# Designing a nanobody against a RelE/ParE-family toxin, swap by swap

The surface in play here is mostly helical and heavily charged. Acidic and basic side chains crowd its helices, with greasy leucines and isoleucines between them and two more leucines on neighboring strands. It belongs to a type II toxin-antitoxin system toxin of the RelE/ParE family from Rhodobacterales, and the sequence shown may be just one domain of it. The binder is a nanobody, a single antibody domain that reaches its target mainly through three loops, CDR1, CDR2 and CDR3.

The structures and binding effects described here are all computed; they are plausible, but nobody has measured them.

Target sequence: MKLHLKPRARADLLAIRAWGEDTWGPQRSREFLEGLIEAIERLLEFPHLGRARPAFFPGLRSIRYRGYVIFYIPEADRIEVIAVLHERRNQAALDFASRVEES

Starting nanobody: QVQLQESGGGLVQAGGSLRLSCTASGRTFIILVMGWFRQAPGKEREFVATVFWSIGLTDYADSVKGRFTISRDNAKNTVYLQMNSLKPEDTAVYYCAARLNPFYVSPGSPYYWGQGTQVTVSS

Co-folded model of the target and the binder:
């Protein structure tokens, strides 16, 4: 089983890194991102670890890491990471369908 | 649990290129992130570049952005550092480094280090 980051999920991670660099400096930001990716990789062992979030998109699930919510869809052969959002962001405003259709 | 073997160091003129390789062996499926650090004489070891093993996300020190490219070949358990437009200030011992996913090992696992490979850039 493999991880696949949708293009905007990758962009989410890059934005989190940039914010952390501005806020804590580059070393602390790298460490935070390592922990975030570690949390995502746990889904390879436990694809259904997260909460079901069907109101946002069919098959969507989520887990939390240190103030962020990781949205994903488990597939037969991979985990699709759809979004990584700060928990205080308006998640209902996000266009999950548009993100899922990206390659 | 993981062993790292570097290669590709050497002497090169300023403006030249080198490609470093680092091959991991052992329990390589537990690698979270791999990359390169360097240490010049009399200086602290500094970050150069990393790539996340599972997702391919890369990061670079500002001093090497645009000149160095890190890449991975998961089938060969290998990361590469393509170093272009080399400068005398890039002279250092370059260390391959890996951090293991704490899910599979004790939390707070340190980086594992290779033996280092010397890169010398002459003016």
């Amino acid at each position: 089983m493999k991880l696949h980051l949708k293009p905007r999920a990758r962009a989410d991670l890059l934005a989190i890194r940039a914010w952390g660099e501005d806020t804590w400096g580059p070393q602390r930001s790298r460490e935070f991102l390592e922990g975030l990716i570690e949390a995502i990789e746990r889904l390879l062992e436990f694809p259904h670890l997260g909460r079901a979030r069907p109101a946002f998109f069919p098959g969507l699930r989520s887990i939390r890491y240190r103030g962020y919510v990781i949205f994903y869809i488990p597939e037969a052969d991979r985990i699709e990471v759809i979004a990584v959002l700060h928990e205080r962001r308006n998640q209902a405003a996000l266009d999950f369908a548009s993100r899922v259709e990206e390659s | 649990q993981v062993q790292l073997q570097e290669s590709g160091g050497g002497l090169v003129q300023a403006g030249g290129s080198l490609r470093l390789s680092c091959t991991a062996s052992g329990r390589t499926f537990i690698i979270l992130v791999m990359g390169w650090f360097r240490q010049a004489p009399g200086k602290e070891r500094e970050f150069v570049a990393t790539v996340f093993w599972s997702i391919g996300l890369t990061d670079y020190a500002d001093s090497v952005k645009g000149r160095f490219t890190i890449s991975r070949d998961n089938a060969k358990n290998t990361v590469y550092l393509q170093m272009n437009s080399l400068k005398p200030e890039d002279t250092a011992v370059y260390y391959c480094a890996a951090r293991l996913n704490p899910f599979y090992v004790s939390p707070g696992s340190p980086y594992y280090w290779g033996q280092g490979t010397q890169v010398t850039v002459s003016s």

Numbering simply runs along each chain, so it won't match standard antibody schemes. In the starting model, CDR2 does much of the greasy work: F52 lies against the target's L33, E34 and I37, I55 reaches L3, L5 and I37, and L57 touches L14. Around them sit polar contacts, including binder D59 with target R17 and binder R99 with target E34. Each mutant below is compared with the working design, which changes only when a mutant is predicted to beat it.

## 1. T58->F/D59->E

Do the CDR2 swaps T58->F/D59->E tend to improve or spoil binding to the toxin? They are predicted to spoil it, so the starting nanobody remains the working design. The contacts hardly show why. The backbone at 58 still hydrogen-bonds to target R17, and E59 keeps the salt bridge D59 made with R17. It even loses D59's awkward closeness to the like-charged E21. One possible reason is size, since both new side chains are larger.

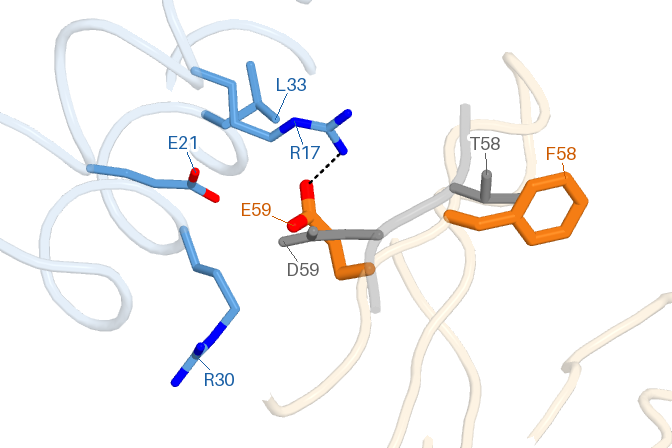
T58->F/D59->E, with the old side chains in gray, the new ones in orange and target residues R17, E21, R30 and L33 in blue. Each close-up shows one of several predicted models, with close polar atoms joined by dashes; some don't hold up in repeat predictions, and the text doesn't count them.

## 2. I55->V/L57->I

Is I55->V/L57->I, also in CDR2, a gain-of-affinity mutant? Yes, predicted affinity improves, and both swaps are carried forward. V55 keeps everything I55 had: packing against target L3, L5 and I37, plus a backbone hydrogen bond to R10. At 57, the contact moves from target L14 to L13, and nearby D59 now also rests against R30. Both new side chains stay greasy, which suits these leucines, but the pair was tried together, so the gain can't be assigned to either one.

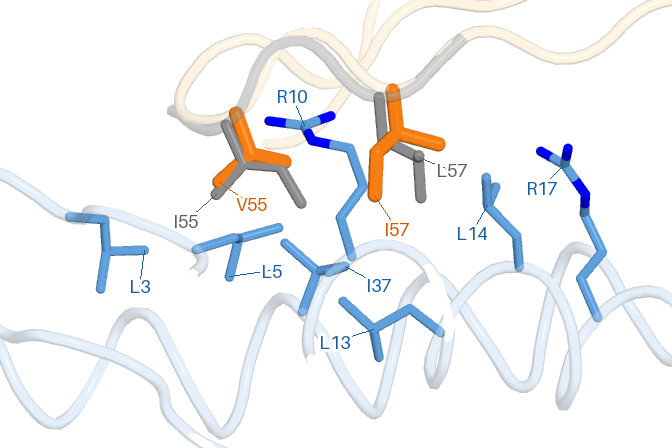
I55->V/L57->I beside target residues L3, L5, R10, L13, L14, R17 and I37.

## 3. V33->I/G56->I

Is the V33->I/G56->I mutant, with one swap in CDR1 and one in CDR2, predicted to bind more strongly? No, it appears to bind far more weakly, and the working design stays put. I33 does press more firmly on target E34 than V33 did. But the backbone hydrogen bond to target R10 now comes from position 56 instead of V55, and D59 loses its contact with R30. Glycine has no side chain, so the likely trouble is that isoleucine's bulk at 56 disturbs the loop, though I33 may share the blame.

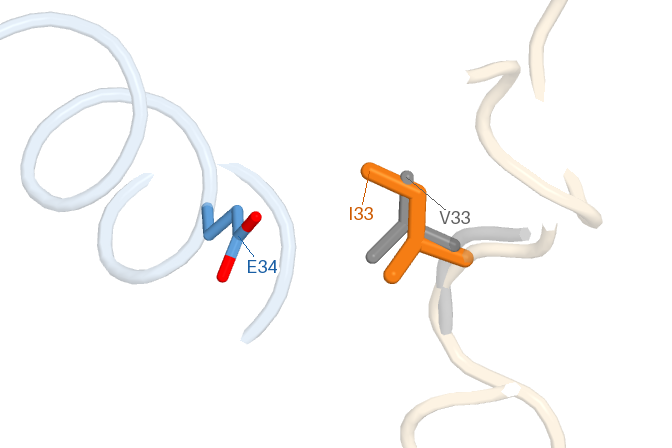
V33->I next to target residue E34.

## 4. V55->L/R99->G

Does V55->L/R99->G reduce binding to the toxin? Yes, by a wide margin in the prediction, and neither swap is kept. The model no longer settles on a trustworthy placement for this mutant, so there are no new contacts to read. What was at stake is clearer: V55's greasy contacts with target L3, L5 and I37, and R99's salt bridge with E34. Glycine can't supply that positive charge, a plausible part of the loss.

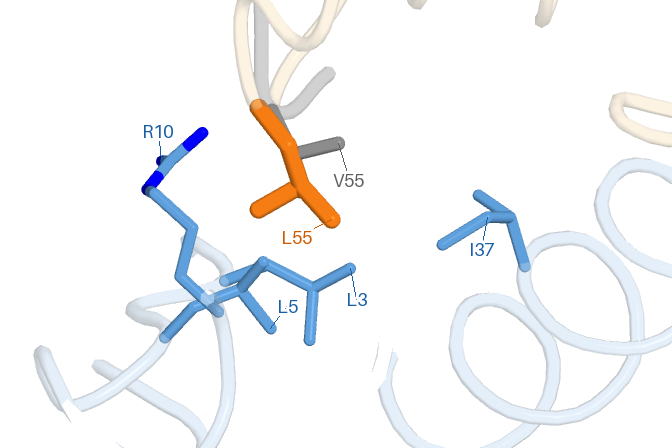
V55->L, laid onto the earlier design's pose, near target residues L3, L5, R10 and I37.

## 5. V33->A/F103->Y

Is the V33->A/F103->Y mutant, joining CDR1 and CDR3, expected to keep, gain or lose binding? It is likely to lose binding, so the working design is unchanged. V33 only grazes target E34, and A33 has no steady contact at all. F103 lies against target E45 and F46, while Y103 sits on R42 and F46. Nearby, Y104 gives up a hydrogen bond to E45. The smaller alanine probably leaves a gap, but the two swaps can't be separated here.

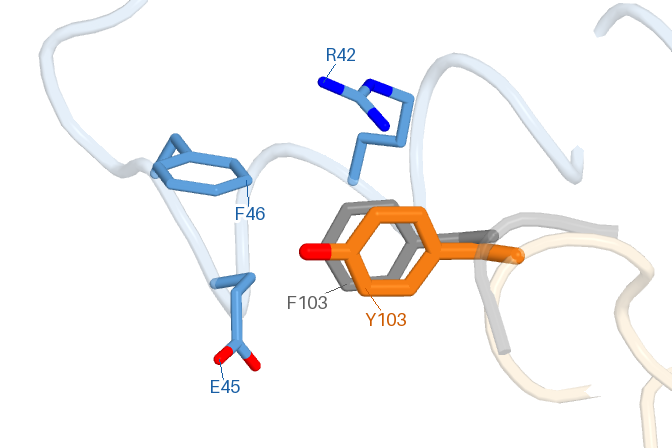
F103->Y with target residues R42, E45 and F46.

## 6. L32->R/V33->K

Do two positive charges in CDR1, L32->R/V33->K, tend to improve or spoil binding? They are predicted to spoil it, and L32 and V33 stay. On paper the swaps look attractive. R32 forms salt bridges with target E34 and E38, and K33 forms one with E34. Against that, D59 no longer packs on target R17, and Y104 loses its hydrogen bond to E45. The contacts don't settle the matter, but exchanging greasy side chains for charged ones may cost more than the new salt bridges return.

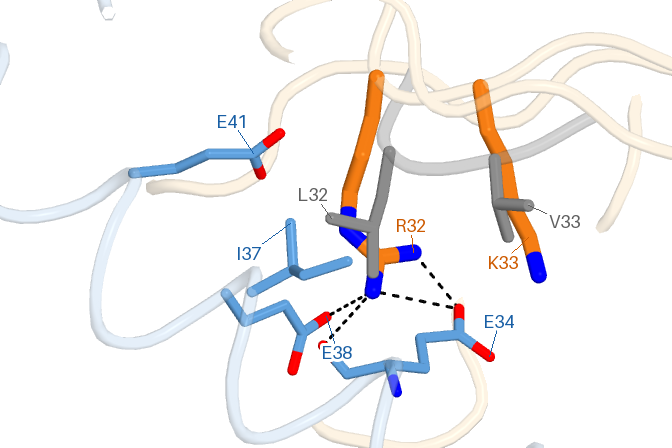
L32->R/V33->K facing target residues E34, I37, E38 and E41.

## 7. S54->N/I57->P

Is S54->N/I57->P, back in CDR2, a gain-of-affinity mutant? No, predicted affinity drops sharply, and the working design carries on as it was. Again the model gives no dependable placement, so only the old contacts can be discussed. S54 hydrogen-bonds to target E41, and I57 rests on L13. Proline is rigid and can't offer a backbone N-H, so it may well upset the loop, though the asparagine could also contribute.

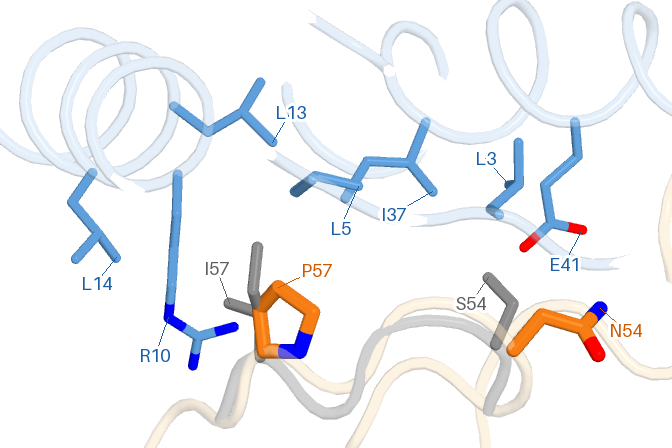
S54->N/I57->P among target residues L3, L5, R10, L13, L14, I37 and E41.

## 8. F52->I/R99->K

Is the F52->I/R99->K mutant predicted to bind more strongly? Yes, it appears to, and both swaps join the working design. The contacts are strikingly steady. I52 covers the same target residues as F52, namely L33, E34 and I37, while K99 keeps the salt bridge with E34. Isoleucine is smaller but still greasy, and lysine keeps the positive charge, which explains why nothing is lost. Why binding should improve, the contacts don't say.

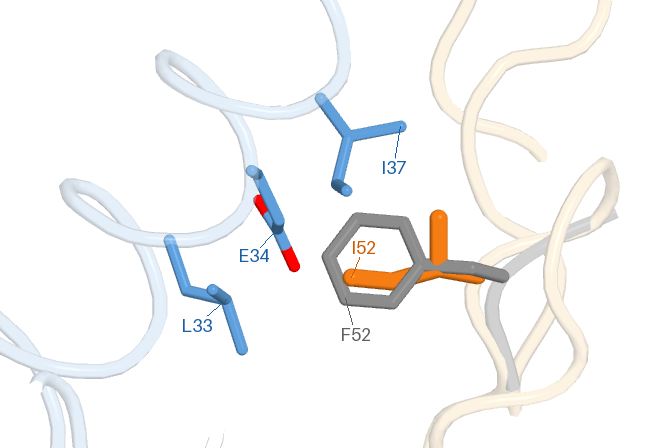
F52->I against target residues L33, E34 and I37.

## 9. V55->N/I57->Y

Does V55->N/I57->Y reduce binding? Yes, the predicted loss is large, and V55 and I57 are retained. This mutant also lacks a reliable modelled placement. In the working design, V55 sits among target L3, L5 and I37, with I57 on L13. Asparagine is polar and a poor match for that greasy patch, while tyrosine is much bulkier than isoleucine. Either could do the harm.

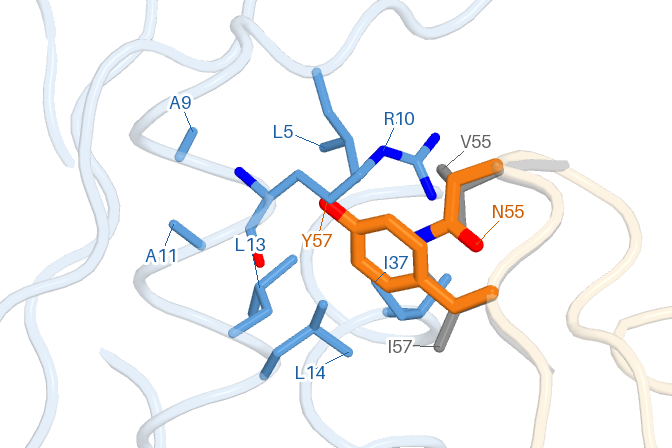
V55->N/I57->Y, laid onto the earlier design's pose, with target residues L5, A9, R10, A11, L13, L14 and I37.

## 10. P102->K/F103->Y

Is the CDR3 mutant P102->K/F103->Y expected to keep, gain or lose binding? It is likely to gain, and both swaps enter the working design. K102 still packs on target E38 and adds a backbone hydrogen bond to it. Y103 shifts from R42, E45 and F46 to E38 and R42, and L32 picks up contact with E34. Lysine's positive charge beside an acidic residue is a sensible match, though the credit belongs to the pair. Y103 also appeared in the weaker V33->A mutant, so it is no guarantee of success.

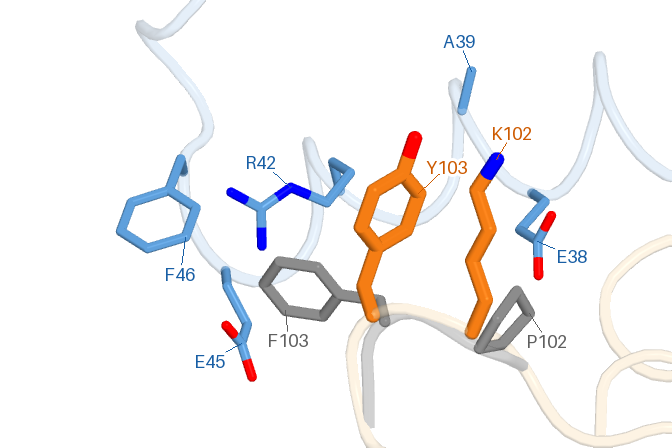
P102->K/F103->Y by target residues E38, A39, R42, E45 and F46.

## 11. V55->L/K102->R

Do V55->L/K102->R tend to improve or spoil binding? The prediction is that they spoil it, so V55 and K102 remain. The direct contacts look fine: L55 repeats those of V55, and R102 even adds a salt bridge with target E38. The losses are next door, where I52 lets go of E34 and I57 lets go of L13. Leucine's different shape may push its CDR2 neighbors aside, but the arginine changed as well.

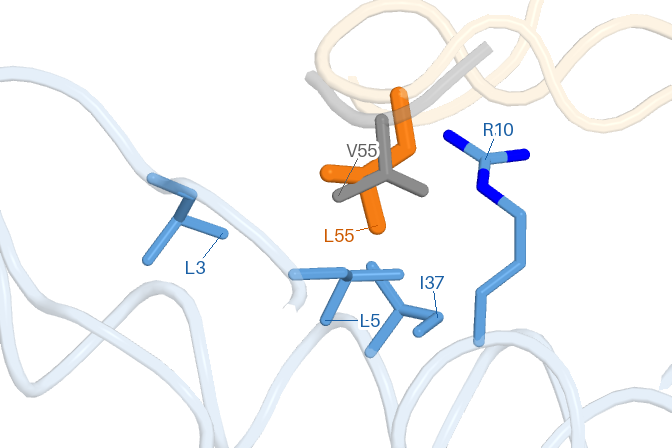
V55->L near target residues L3, L5, R10 and I37.

## 12. V55->W/N101->Y

Is V55->W/N101->Y a gain-of-affinity mutant? No, predicted affinity falls a long way, and the working design doesn't change. W55 actually touches more of the target, adding L13 and I40 to V55's contacts. Y101 trades N101's contacts with E38 and E41 for R42 and a hydrogen bond to E45. Meanwhile, L32 and I52 both lose E34, and I57 moves from L13 to L14. Two large aromatic side chains probably force the surrounding contacts to rearrange.

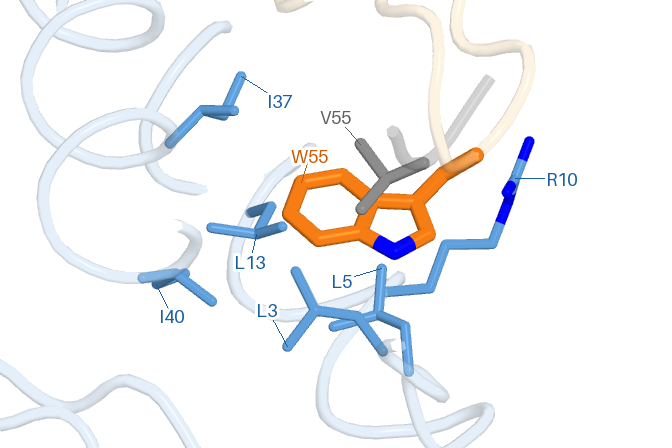
V55->W with target residues L3, L5, R10, L13, I37 and I40.

## 13. L32->Y/Y103->N

Is the L32->Y/Y103->N mutant predicted to bind more strongly? No, it appears much weaker, and neither swap is adopted. Y32 holds the same target residues as L32, E34 and E38. N103 keeps only R42, where Y103 also covered E38. Asparagine is smaller and has no aromatic ring, so lost surface at 103 is a reasonable suspect, but one missing contact seems thin for so large a drop.

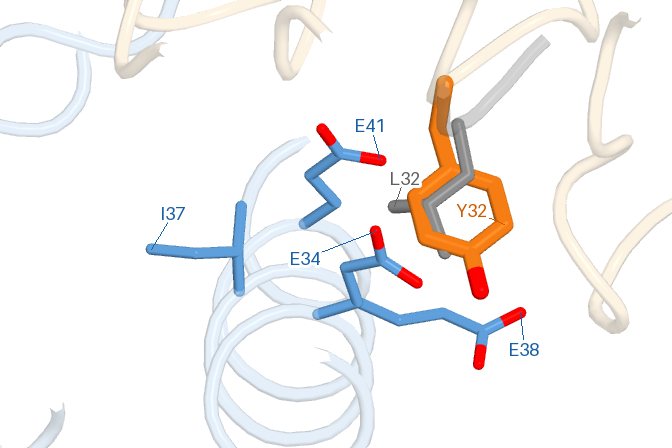
L32->Y beside target residues E34, I37, E38 and E41.

## 14. N101->S/P110->L

Does N101->S/P110->L, in CDR3, reduce binding? No, predicted binding holds at about the same level, and with no gain the working design stays. S101 hydrogen-bonds to target E38, where N101 packed on E38 and hydrogen-bonded to E41. Serine is smaller but still polar, which may be enough here. Position 110 has no steady target contact before or after.

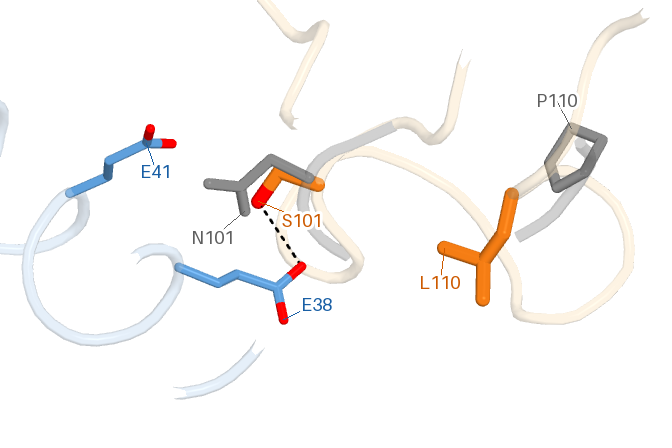
N101->S/P110->L with target residues E38 and E41.

## 15. V55->R/L100->I

Is the V55->R/L100->I mutant expected to keep, gain or lose binding? It is likely to lose a great deal, so both original residues stay. The model can't place this mutant with confidence. L100 only brushes target E38, whereas V55 is surrounded by L3, L5 and I37, with R10 close by. An arginine there would put a positive charge among greasy residues and near another positive charge, a likely reason for the loss.

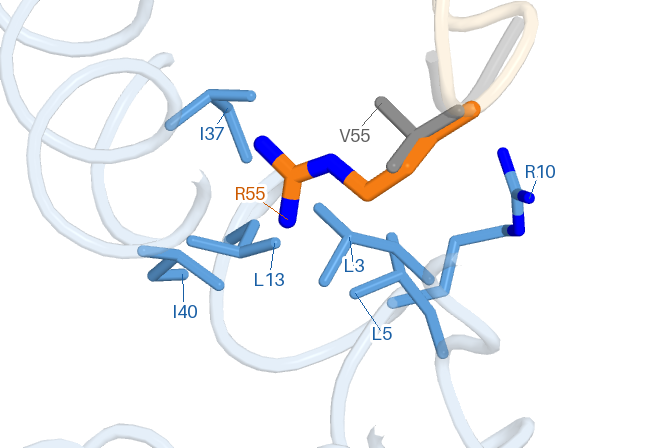
V55->R, laid onto the earlier design's pose, around target residues L3, L5, R10, L13, I37 and I40.

## 16. G56->F/K102->M

Do G56->F/K102->M tend to improve or spoil binding? They seem to do neither in the prediction, and the working design is kept. F56 merely grazes target R10, much as G56 does. M102 keeps the backbone hydrogen bond to E38 but not the side-chain packing. That bond doesn't depend on lysine's charge, which may be why methionine is tolerated.

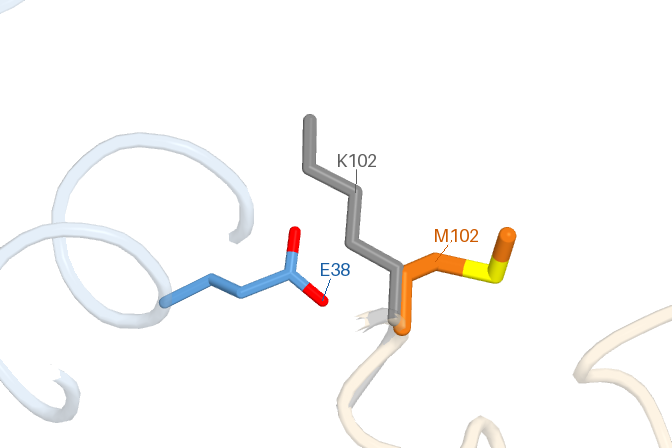
K102->M at target residue E38.

## 17. K102->Y/Y104->D

Is K102->Y/Y104->D a gain-of-affinity mutant? No, predicted affinity is about unchanged, so K102 and Y104 stay. That is surprising given the contacts. Y102 hardly meets target E38, D104 loses Y104's packing on E45, and L32, V55 and Y103 each drop a contact. Nothing in the new contacts shows what makes up for this.

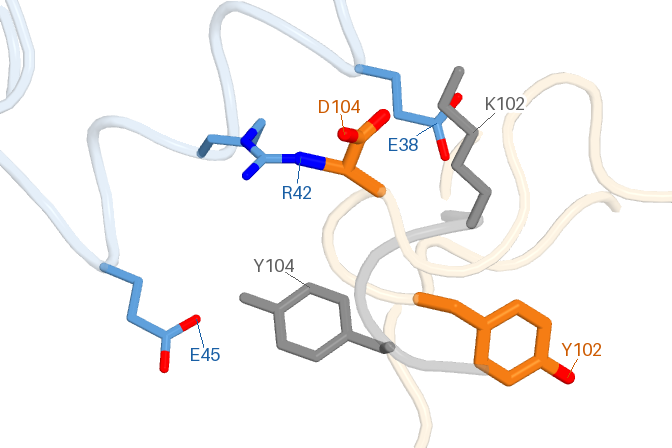
K102->Y/Y104->D near target residues E38, R42 and E45.

## 18. N101->S/P107->R

Is the N101->S/P107->R mutant predicted to bind more strongly? No, it appears comparable, and the working design stands. S101 now only skims target E38, without N101's hydrogen bond to E41. R107, like P107, finds no steady partner. The side chain at 101 may simply contribute little to the predicted strength.

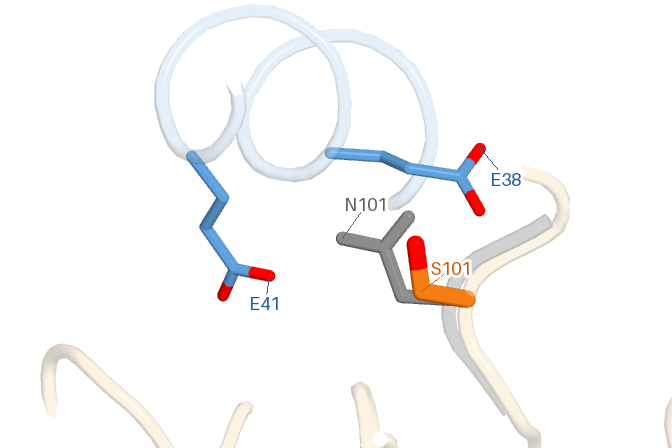
N101->S with target residues E38 and E41.

## The final design

The overall best is the mutant from the tenth round, which carries I55->V, L57->I, F52->I, R99->K, P102->K and F103->Y. It is predicted to bind far better than the starting nanobody, and its modelled interface is confident.

Final nanobody: QVQLQESGGGLVQAGGSLRLSCTASGRTFIILVMGWFRQAPGKEREFVATVIWSVGITDYADSVKGRFTISRDNAKNTVYLQMNSLKPEDTAVYYCAAKLNKYYVSPGSPYYWGQGTQVTVSS

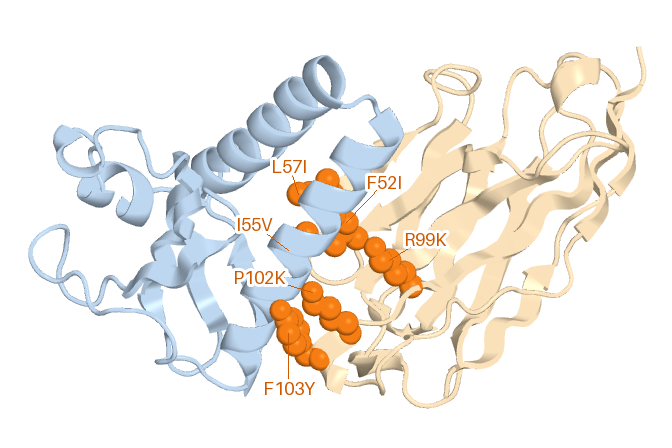
The whole final complex, with the target in pale blue, the binder in pale orange and the side chains that differ from the start as orange spheres.

## What this target wants from a binder

The predictions favor a compact, greasy CDR2. Position 55 faces target L3, L5 and I37, and valine is the preferred choice so far. Every mutant that replaced it with leucine, asparagine, tryptophan or arginine fared worse, though always alongside a second swap. Isoleucine serves well at 52, over L33 and I37, and at 57, beside L13. Proline and tyrosine at 57 appeared only in mutants that lost heavily.

Next comes charge. A positive side chain at 99 pairs with target E34, and both arginine and lysine make that bridge; glycine came with a large loss. At 102, lysine suits acidic E38, but methionine and tyrosine appeared in mutants that held level, so the charge looks helpful rather than essential. At 59, aspartate meets R17 and R30, and the one mutant with glutamate there was weaker.

In CDR1, leucine at 32 and valine at 33 are the safer picks, since every mutant that changed either was predicted to be weaker, even when it gained salt bridges. An aromatic residue at 103 looks sensible against E38 and R42. Position 101 tolerates serine.

What to avoid, then, is polar, charged or oversized side chains at 55, and trusting a new contact on its own. Several mutants gained contacts with this target and were still predicted to bind less well.